A nanobody against a DUF192 domain-containing protein

A tryptophan sat in a loop at the end of a short strand of the target, a DUF192 domain-containing protein from Alphaproteobacteria, offering a partner both a broad ring and a stretch of backbone. The binder facing it was a nanobody of 126 residues. All structures and binding outcomes here came from computational prediction, and none was measured in an experiment.

The target sequence: MPSQMRLRSGLTALAGALSLLAACAQQPAAQEAATRAAPAGPASAPAAGAIGNPPAGFEALETVTPAGRARFFVEIADTDAEREKGLMFRKEVPPDRGMLFDFKTPREVAFWMKNTLIPLDIIYIRADGTVLSIARNTTPLSEAPIPSGGPILGVLELAGGRAGEIGLMPGDRIEHRIFKRD

The starting nanobody: QVQLQESGGGLVQAGGSLRLSCAASGNISSLLLMGWYRQAPGKERELVASIFSNGSTLYADSVKGRFTISRDNAKNTVYLQMNSLKPEDTAVYYCAALRDTGSRWRDLSDDYIDYWGQGTQVTVSS

The predicted pose of the binder on its target:
């Protein structure tokens, strides 16, 4: 049964092109992010959250999980035009940044990755601040719709893989002013 | 600019099956999704099932496992196969369609549906 041995030898022979590629940047991040979140030190690690005051044009937001809190500085999309555009055309989203869509009233929606050049985690959030569902590491430029699966008040978009790195799951809490309206 | 024509409604005994059809015509290349809503007497219209342009589907909890939505792209027709029908499935069933607007998102509430069919009655007798 020689085919398995040749496949393993063939894969190692491609190491030259492999050293340039994604082995450093892409596959380990999604699974390795959850592992890194687990061994993070007692204070927040730089990869796990933002430190200090939000820059101009940003607001602080925290995720709350059994693994702890992670802090982000988010742009707010709260007008029709801002929500329609979202993170279209962005070439990167730093690990401590994101965008929070404020829909003002609960509604069931679908999102897609139209004109979106980088992978995102799309996090659907109920009016009480609990996560309804997460579309992880979405495919850039895909026009495949991603339904929320129920009424939501907000959507948090992070760099693809970030939700996994911080251990965020459905049912966990997002703390931000839009979920605290009286 | 899009027209939706339902067919396949009728009277059926509890436990039976029906298949609804919705043929779409007009500027159908712009559609994001097609789907089925229903309105029982005295109740609000509710989503039953949707099929998106990429083939993804969404179902109301009350119909999961019993209803299946599908599409025939060659005929521009969406089907709702309704199995194990119950008297509480009695309603007018409406075909619905929602346009792709170039946005990152769309609202799926019935107030935001772009095109409606005329409705077809489904009656499930006990």
């Amino acid at each position: 049964m020689p085919s398995q041995m040749r496949l393993r030898s063939g894969l190692t022979a491609l190491a030259g092109a492999l050293s340039l590629l994604a082995a450093c940047a892409q596959q380990p991040a999604a699974q390795e992010a959850a592992t890194r979140a687990a061994p993070a030190g007692p204070a927040s690690a730089p990869a796990a959250g933002a430190i200090g005051n939000p820059p101009a044009g940003f607001e602080a937001l925290e995720t709350v999980t059994p693994a702890g809190r992670a802090r982000f500085f988010v742009e707010i999309a709260d007008t029709d035009a801002e929500r329609e555009k979202g993170l279209m055309f962005r070439k990167e989203v730093p690990p401590d940044r994101g965008m929070l869509f404020d829909f003002k009233t609960p509604r069931e929606v679908a999102f897609w990755m139209k004109n979106t050049l980088i992978p995102l985690d799309i996090i659907y959030i109920r009016a009480d601040g609990t996560v309804l569902s997460i579309a992880r590491n979405t495919t850039p430029l895909s026009e495949a719709p991603i339904p929320s699966g129920g009424p939501i008040l907000g959507v948090l978009e992070l760099a693809g893989g970030r939700a996994g790195e911080i251990g965020l799951m459905p049912g966990d809490r997002i703390e931000h002013r839009i979920f605290k309206r009286d | 600019q899009v027209q939706l024509q339902e067919s396949g409604g009728g009277l059926v005994q509890a436990g039976g099956s029906l298949r609804l059809s919705c043929a779409a015509s007009g500027n159908i290349s712009s559609l994001l999704l097609m789907g089925w809503y229903r309105q029982a007497p005295g109740k609000e219209r509710e989503l039953v099932a949707s099929i998106f342009s990429n083939g993804s589907t969404l179902y109301a909890d009350s119909v999961k496992g019993r209803f299946t939505i599908s599409r025939d792209n060659a005929k521009n027709t969406v089907y709702l196969q309704m199995n194990s029908l119950k008297p509480e499935d009695t309603a007018v069933y409406y075909c619905a369609a929602l346009r792709d607007t170039g946005s990152r998102w769309r609202d799926l509430s019935d107030d935001y549906i772009d095109y409606w069919g005329q409705g077809t009655q489904v009656t499930v007798s006990s």

Residues were numbered sequentially along each chain, not by an antibody scheme. At the start, the nanobody's CDR3 ran along the target strand, pairing backbone to backbone with Glu108, Ala110 and that tryptophan, Trp112. Its CDR1 leaned on the same tryptophan, while CDR2 covered the target's Pro145 and Pro147. Each mutant was built on the running best and compared with it.

The first mutant carried p.Trp105Tyr in CDR3, and it was predicted to boost binding. The tryptophan had packed against the target's Arg83, Phe103, Val109 and Phe111, with a hydrogen bond to the backbone of Arg83. In a shifted pose, tyrosine kept those neighbours, still hydrogen-bonded to Arg83 and also reached Glu84. A smaller ring with a hydroxyl tip probably suited a pocket that was partly greasy and partly polar. This became the running best.

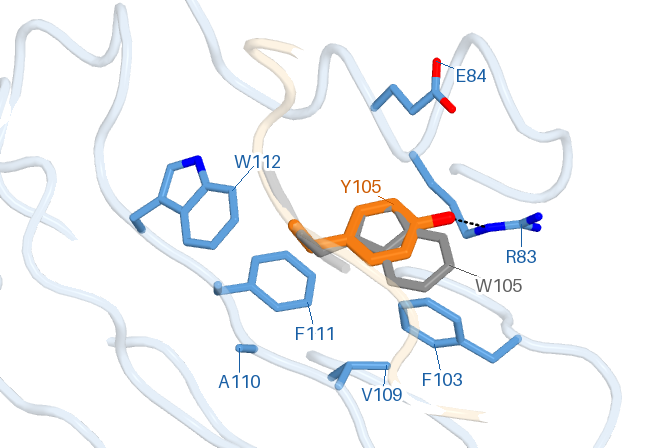
The p.Trp105Tyr replacement near the target's Arg83, Glu84, Phe103 and Phe111, with the old side chain gray, the new one orange and target residues blue. The close-ups each come from a single predicted structure, whose polar contacts are dashed; a bond that most other predictions lack is treated as absent in the text.

With p.Phe52Val in CDR2 and p.Tyr105Trp in CDR3, computed binding went down. Phenylalanine had touched the target's Ala110 and Pro145, whereas the shorter valine reached only Pro145. The returning tryptophan picked up the target's Arg107 but gave up Glu84 and the hydrogen bond to Arg83. Either replacement could have contributed, and neither was kept.

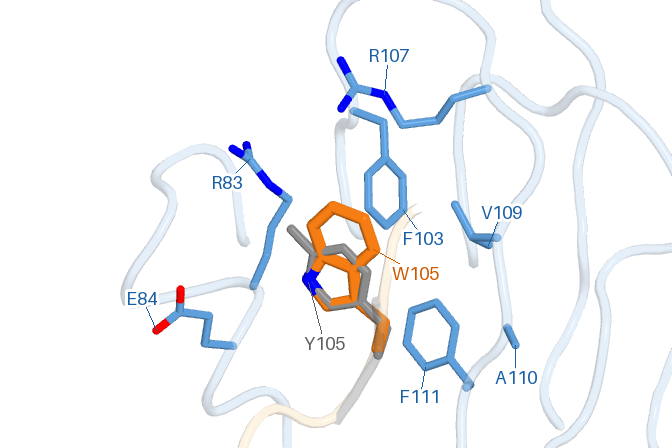
The p.Tyr105Trp replacement among the target's Arg83, Glu84, Phe103, Arg107 and Phe111.

The CDR2 pair p.Asn54Trp and p.Ser56Tyr brought a large predicted loss. Tryptophan packed on the target's Pro145, as asparagine already had, and tyrosine found no lasting partner where serine had grazed that proline. The pose moved, separating the binder's Phe52 from the target's Ala110, and the binder's Arg104 from the target's Lys85. This loop may have lacked room for both rings, and the mutant was dropped.

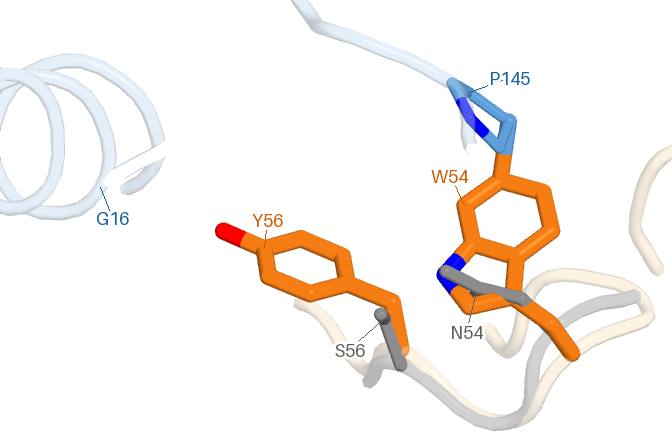
The p.Asn54Trp and p.Ser56Tyr replacements with the target's Gly16 and Pro145, the old binder laid onto the new pose.

Combining p.Ser109Gly and p.Tyr112Phe in CDR3 was predicted to be harmless, with no real gain. Serine had only brushed the target's Arg107 and Glu108, and glycine still brushed Glu108. Phenylalanine, like tyrosine, made only glancing contact with Arg107. Neither hydroxyl seemed to be doing much in this design, and the running best stood.

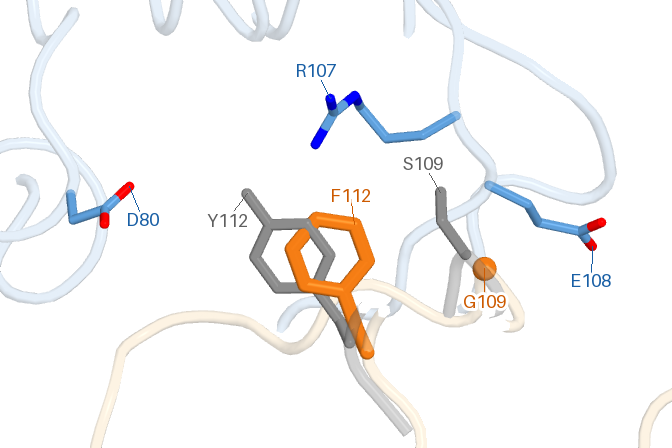
The p.Ser109Gly and p.Tyr112Phe replacements near the target's Asp80, Arg107 and Glu108.

For p.Leu33Met in CDR1 together with p.Asp107Ser in CDR3, predicted affinity was higher. Neither residue at position 33 had steady contact with the target. Aspartate had formed a salt bridge with the target's Arg107, while serine lay lightly against Arg107, Glu108 and Val109. As the pose shifted, the binder's Tyr112 packed on that arginine and hydrogen-bonded to it. An exposed salt bridge is often worth little, and the tyrosine may have more than compensated, although the replacements were not tested separately. Both entered the running best.

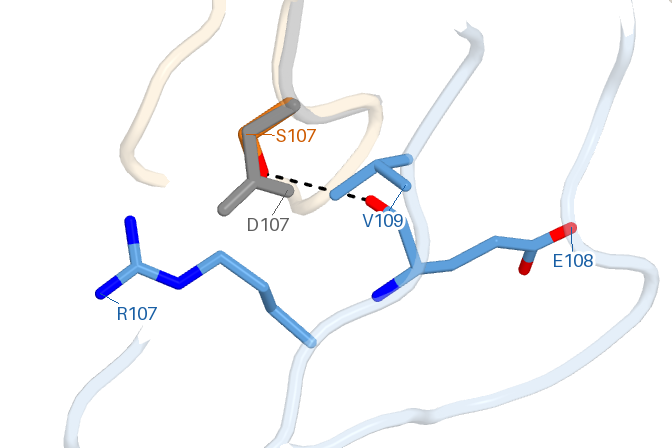
The p.Asp107Ser replacement by the target's Arg107, Glu108 and Val109, the old binder laid onto the new pose.

A mutant with p.Ser107His and p.Leu108His in CDR3 was predicted to diminish binding severely. Leucine had paired its backbone with the target's Glu108 and packed on Val109 and Ala110, next to the lightly engaged serine. With the histidines, the complex could not be modelled reliably, so no new contacts could be read. Bulky polar rings may have fitted poorly along the strand. The pair was discarded.

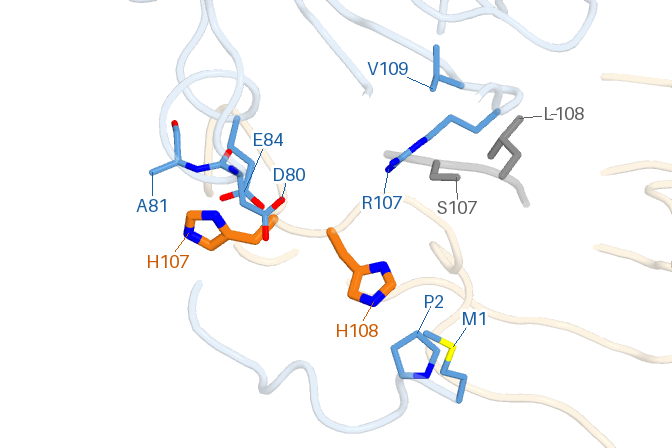
The p.Ser107His and p.Leu108His replacements near the target's Glu84, Arg107 and Val109, the mutant laid onto the earlier design's pose.

The CDR3 replacements p.Arg104Asn and p.Tyr105Trp were predicted to be very harmful. Arginine had lain against the target's Glu84, Lys85, Met88 and Phe111, paired its backbone with Glu84 and Trp112, hydrogen-bonded to Thr116 and formed a salt bridge with Glu157. Short, neutral asparagine held only Met88 and Trp112, while tryptophan at 105 again missed Glu84. Losing the arginine's reach and charge was a likely cause, though it was not isolated. The running best was unchanged.

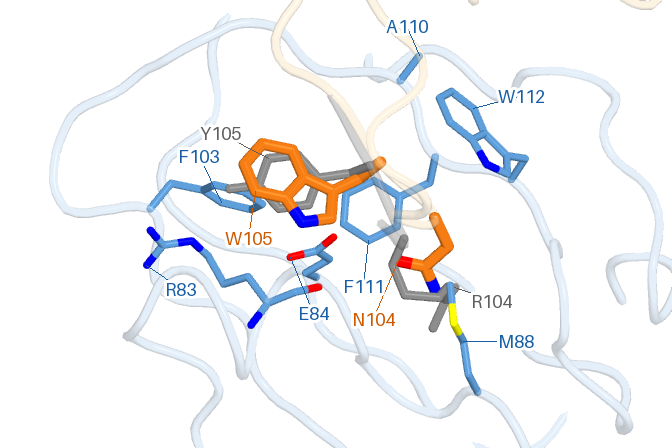
The p.Arg104Asn and p.Tyr105Trp replacements with the target's Arg83, Glu84, Met88 and Trp112, the old binder laid onto the new pose.

Pairing p.Thr57Ile in CDR2 with p.Tyr105Trp gave a predicted loss. Position 57 had no regular partner on the target before or after. Tryptophan bonded to the backbone of the target's Arg83 and lost Glu84, essentially undoing the first mutant. That agreed with a preference for tyrosine, although an indirect effect of the isoleucine remained possible. Neither was carried forward.

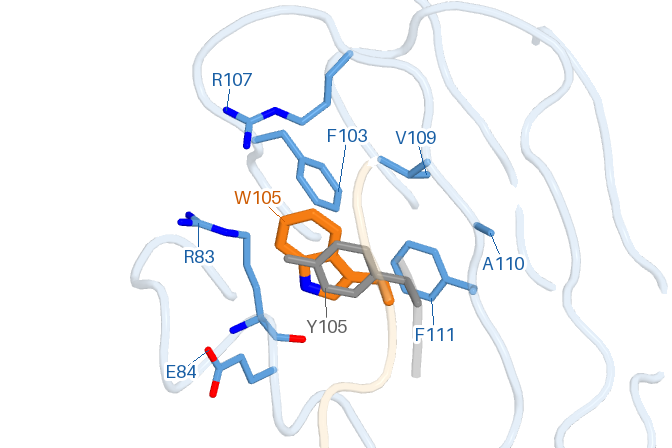
The p.Tyr105Trp replacement with the target's Arg83, Glu84, Phe103, Val109 and Phe111.

With p.Phe52Leu in CDR2 and p.Leu108Asn in CDR3, predicted affinity was far lower. Phenylalanine had rested on the target's Pro145 and leucine on its Val109 and Ala110, but the mutant yielded no trustworthy pose. Both hydrophobic contacts had been altered at once, so this result alone could not say which mattered. The mutant was set aside.

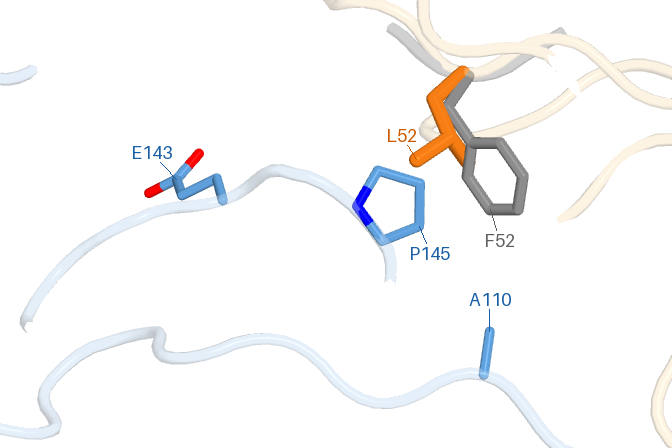
The p.Phe52Leu replacement near the target's Ala110, Glu143 and Pro145, the mutant laid onto the earlier design's pose.

The single replacement p.Leu58Ile in CDR2 left computed binding about level. The pose moved, but isoleucine packed on the target's Pro147 as leucine had. That contact apparently tolerated either branching pattern, and the running best kept its leucine.

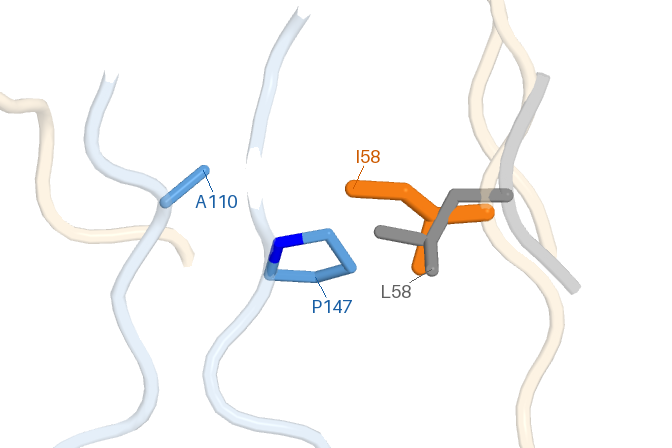
The p.Leu58Ile replacement beside the target's Ala110 and Pro147.

Nearby, p.Asn54Gln was predicted to be harmless but no help. Asparagine had by now only skimmed the target's Glu143, Ala144 and Pro145, and the longer glutamine settled on Pro145. A little extra packing at this edge seemed to count for little, and it was not adopted.

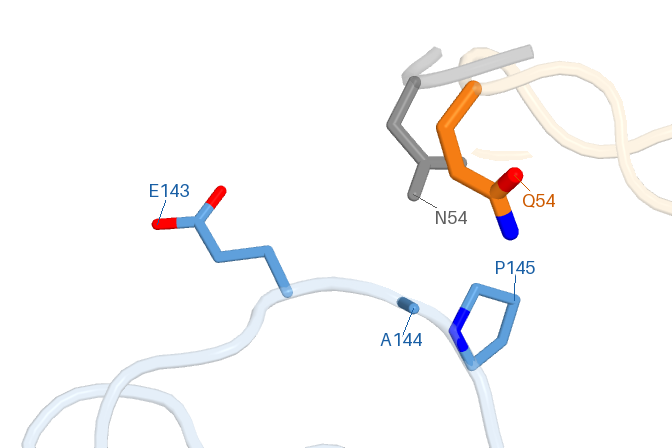
The p.Asn54Gln replacement next to the target's Glu143, Ala144 and Pro145.

When p.Ser109Pro and p.Asp111Gly were made in CDR3, computed binding went down sharply. Serine had just grazed the target's Arg107 and Glu108, aspartate had no steady contact, and neither new residue engaged the target. Yet the pose shifted, and the binder's Tyr105 and Tyr112 lost their packing on the target's Val109 and Arg107, respectively. Proline restricts a backbone and glycine loosens it, so the pair may have reshaped the loop. Both were rejected.

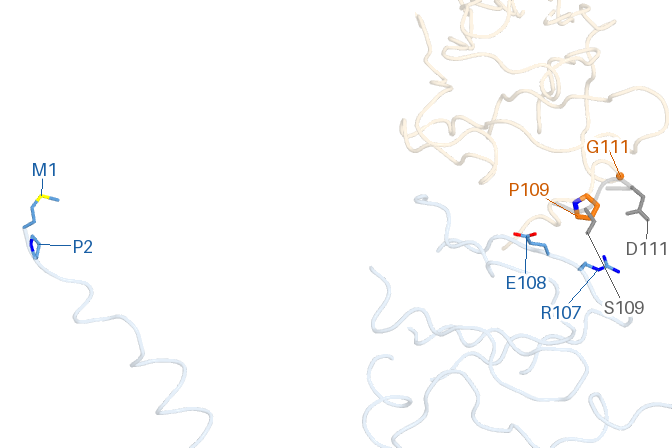
The p.Ser109Pro and p.Asp111Gly replacements with the target's Met1, Pro2, Arg107 and Glu108.

On its own, p.Leu108Asn produced a large predicted loss. Where leucine had covered the target's Val109 and Ala110, the asparagine mutant had no dependable pose. This replacement was therefore enough to account for the earlier collapse alongside p.Phe52Leu. Since the histidine-bearing mutant had also lost its pose, a nonpolar side chain here probably helped hold the backbone pairing with the target's Glu108. Leucine stayed.

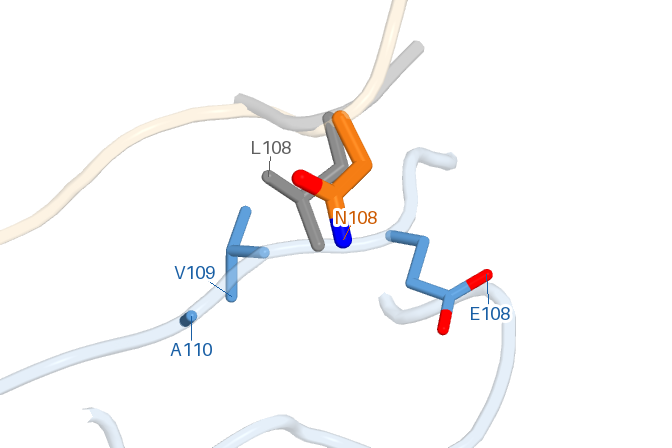
The p.Leu108Asn replacement by the target's Glu108, Val109 and Ala110.

Toward the end of CDR3, p.Asp114Ile was predicted to diminish binding greatly. Neither aspartate nor isoleucine made steady contact with the target, so the contacts offered no explanation. The aspartate may have supported the loop's shape, and it was retained.

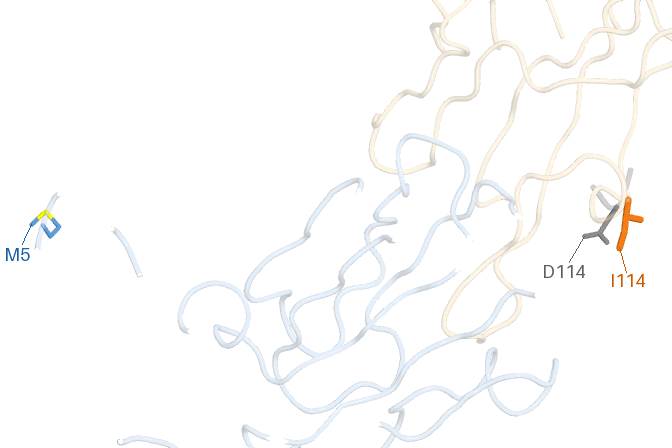
The p.Asp114Ile replacement with the target's Met5.

The combination of p.Phe52Leu in CDR2 and p.Ser109Asn in CDR3 was predicted to be harmful. Leucine still packed on the target's Pro145, and asparagine did more than serine had, packing on the target's Arg107 and hydrogen-bonding to the backbone of Glu108. The added contacts thus did not explain the outcome. A flat ring may have suited the proline better than leucine did, but the cause was not isolated. The running best held.

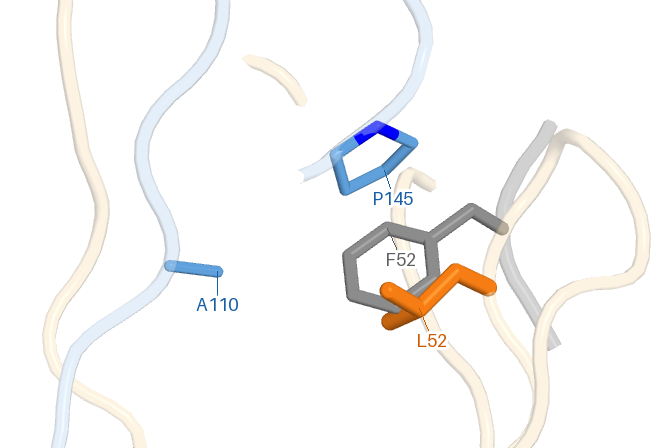
The p.Phe52Leu replacement beside the target's Ala110 and Pro145.

With p.Phe52Trp and p.Asn54Ser in CDR2, computed binding went up. Phenylalanine had been packing only on the target's Pro145, whereas tryptophan, in a shifted pose, spanned Ala110, Trp112 and Pro145. Serine skimmed the target's Glu143, Ala144 and Pro145 just as asparagine had. The larger ring bridging strand and loop was a plausible reason, consistent with the losses in mutants bearing valine or leucine there, though serine may have contributed. This became the running best.

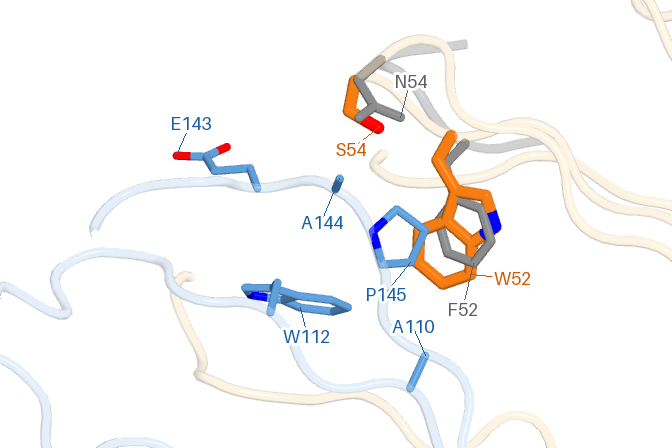
The p.Phe52Trp and p.Asn54Ser replacements with the target's Ala110, Trp112, Glu143 and Pro145.

With p.Tyr105Leu in CDR3, predicted affinity was much lower. Leucine still touched the target's Arg83, Phe103 and Phe111 and added Phe101, but it lost Glu84, Val109 and the hydrogen bond to Arg83. The binder's Arg104 also came away from the target's Phe111. Hydrophobicity alone did not appear to satisfy this pocket, and tyrosine stayed.

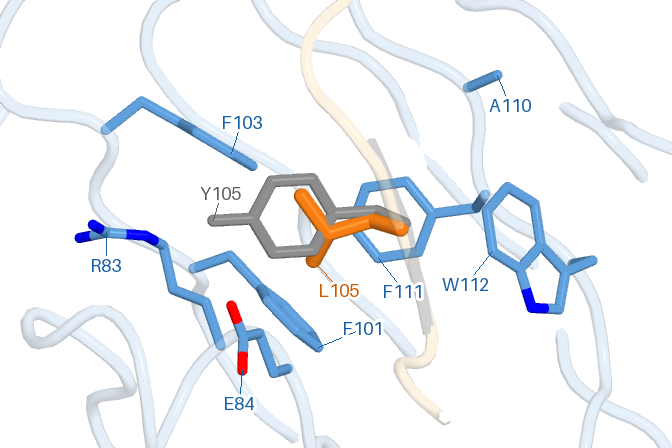
The p.Tyr105Leu replacement among the target's Arg83, Glu84, Phe101, Phe103 and Phe111.

The best design overall carried p.Leu33Met, p.Phe52Trp, p.Asn54Ser, p.Trp105Tyr and p.Asp107Ser. Its predicted binding was far better than that of the starting nanobody, and its interface was modelled with confidence.

The final nanobody: QVQLQESGGGLVQAGGSLRLSCAASGNISSLLMMGWYRQAPGKERELVASIWSSGSTLYADSVKGRFTISRDNAKNTVYLQMNSLKPEDTAVYYCAALRDTGSRYRSLSDDYIDYWGQGTQVTVSS

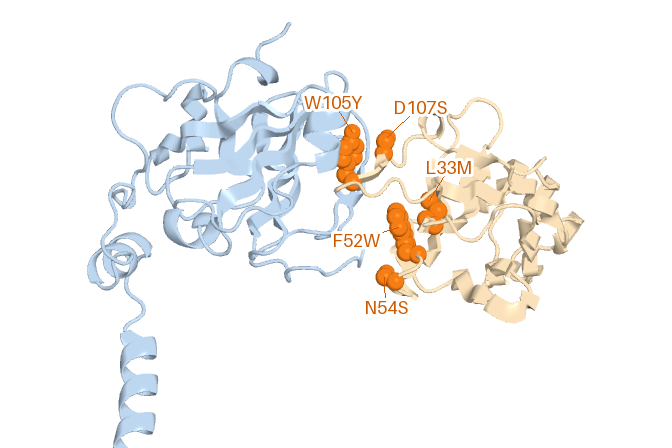
The whole final complex, with the target pale blue, the binder pale orange and the side chains that differ from the start as orange spheres.

The predictions favored a CDR3 whose backbone, at binder positions 104, 106 and 108, paired with the target's Trp112, Ala110 and Glu108. Along it they favored a long, positive arginine at 104 reaching the target's Glu157, tyrosine at 105 offering both a ring and a hydrogen bond to the pocket by Arg83, and hydrophobic leucine at 108 over Val109 and Ala110. A small serine at binder position 107 went with Tyr112 engaging the target's Arg107. In CDR2, they favored a large aromatic at 52 between the target's Trp112 and Pro145, and accepted leucine or isoleucine at 58 and modest polar residues at 54.

The predictions disfavored a polar side chain at binder position 108, leucine or tryptophan at 105, and isoleucine in place of Asp114, even though that residue had no steady hold on the target. With less certainty, because the replacements came in pairs, they also argued against shortening Arg104, shrinking residue 52, placing big rings at both 54 and 56, and combining proline at 109 with glycine at 111.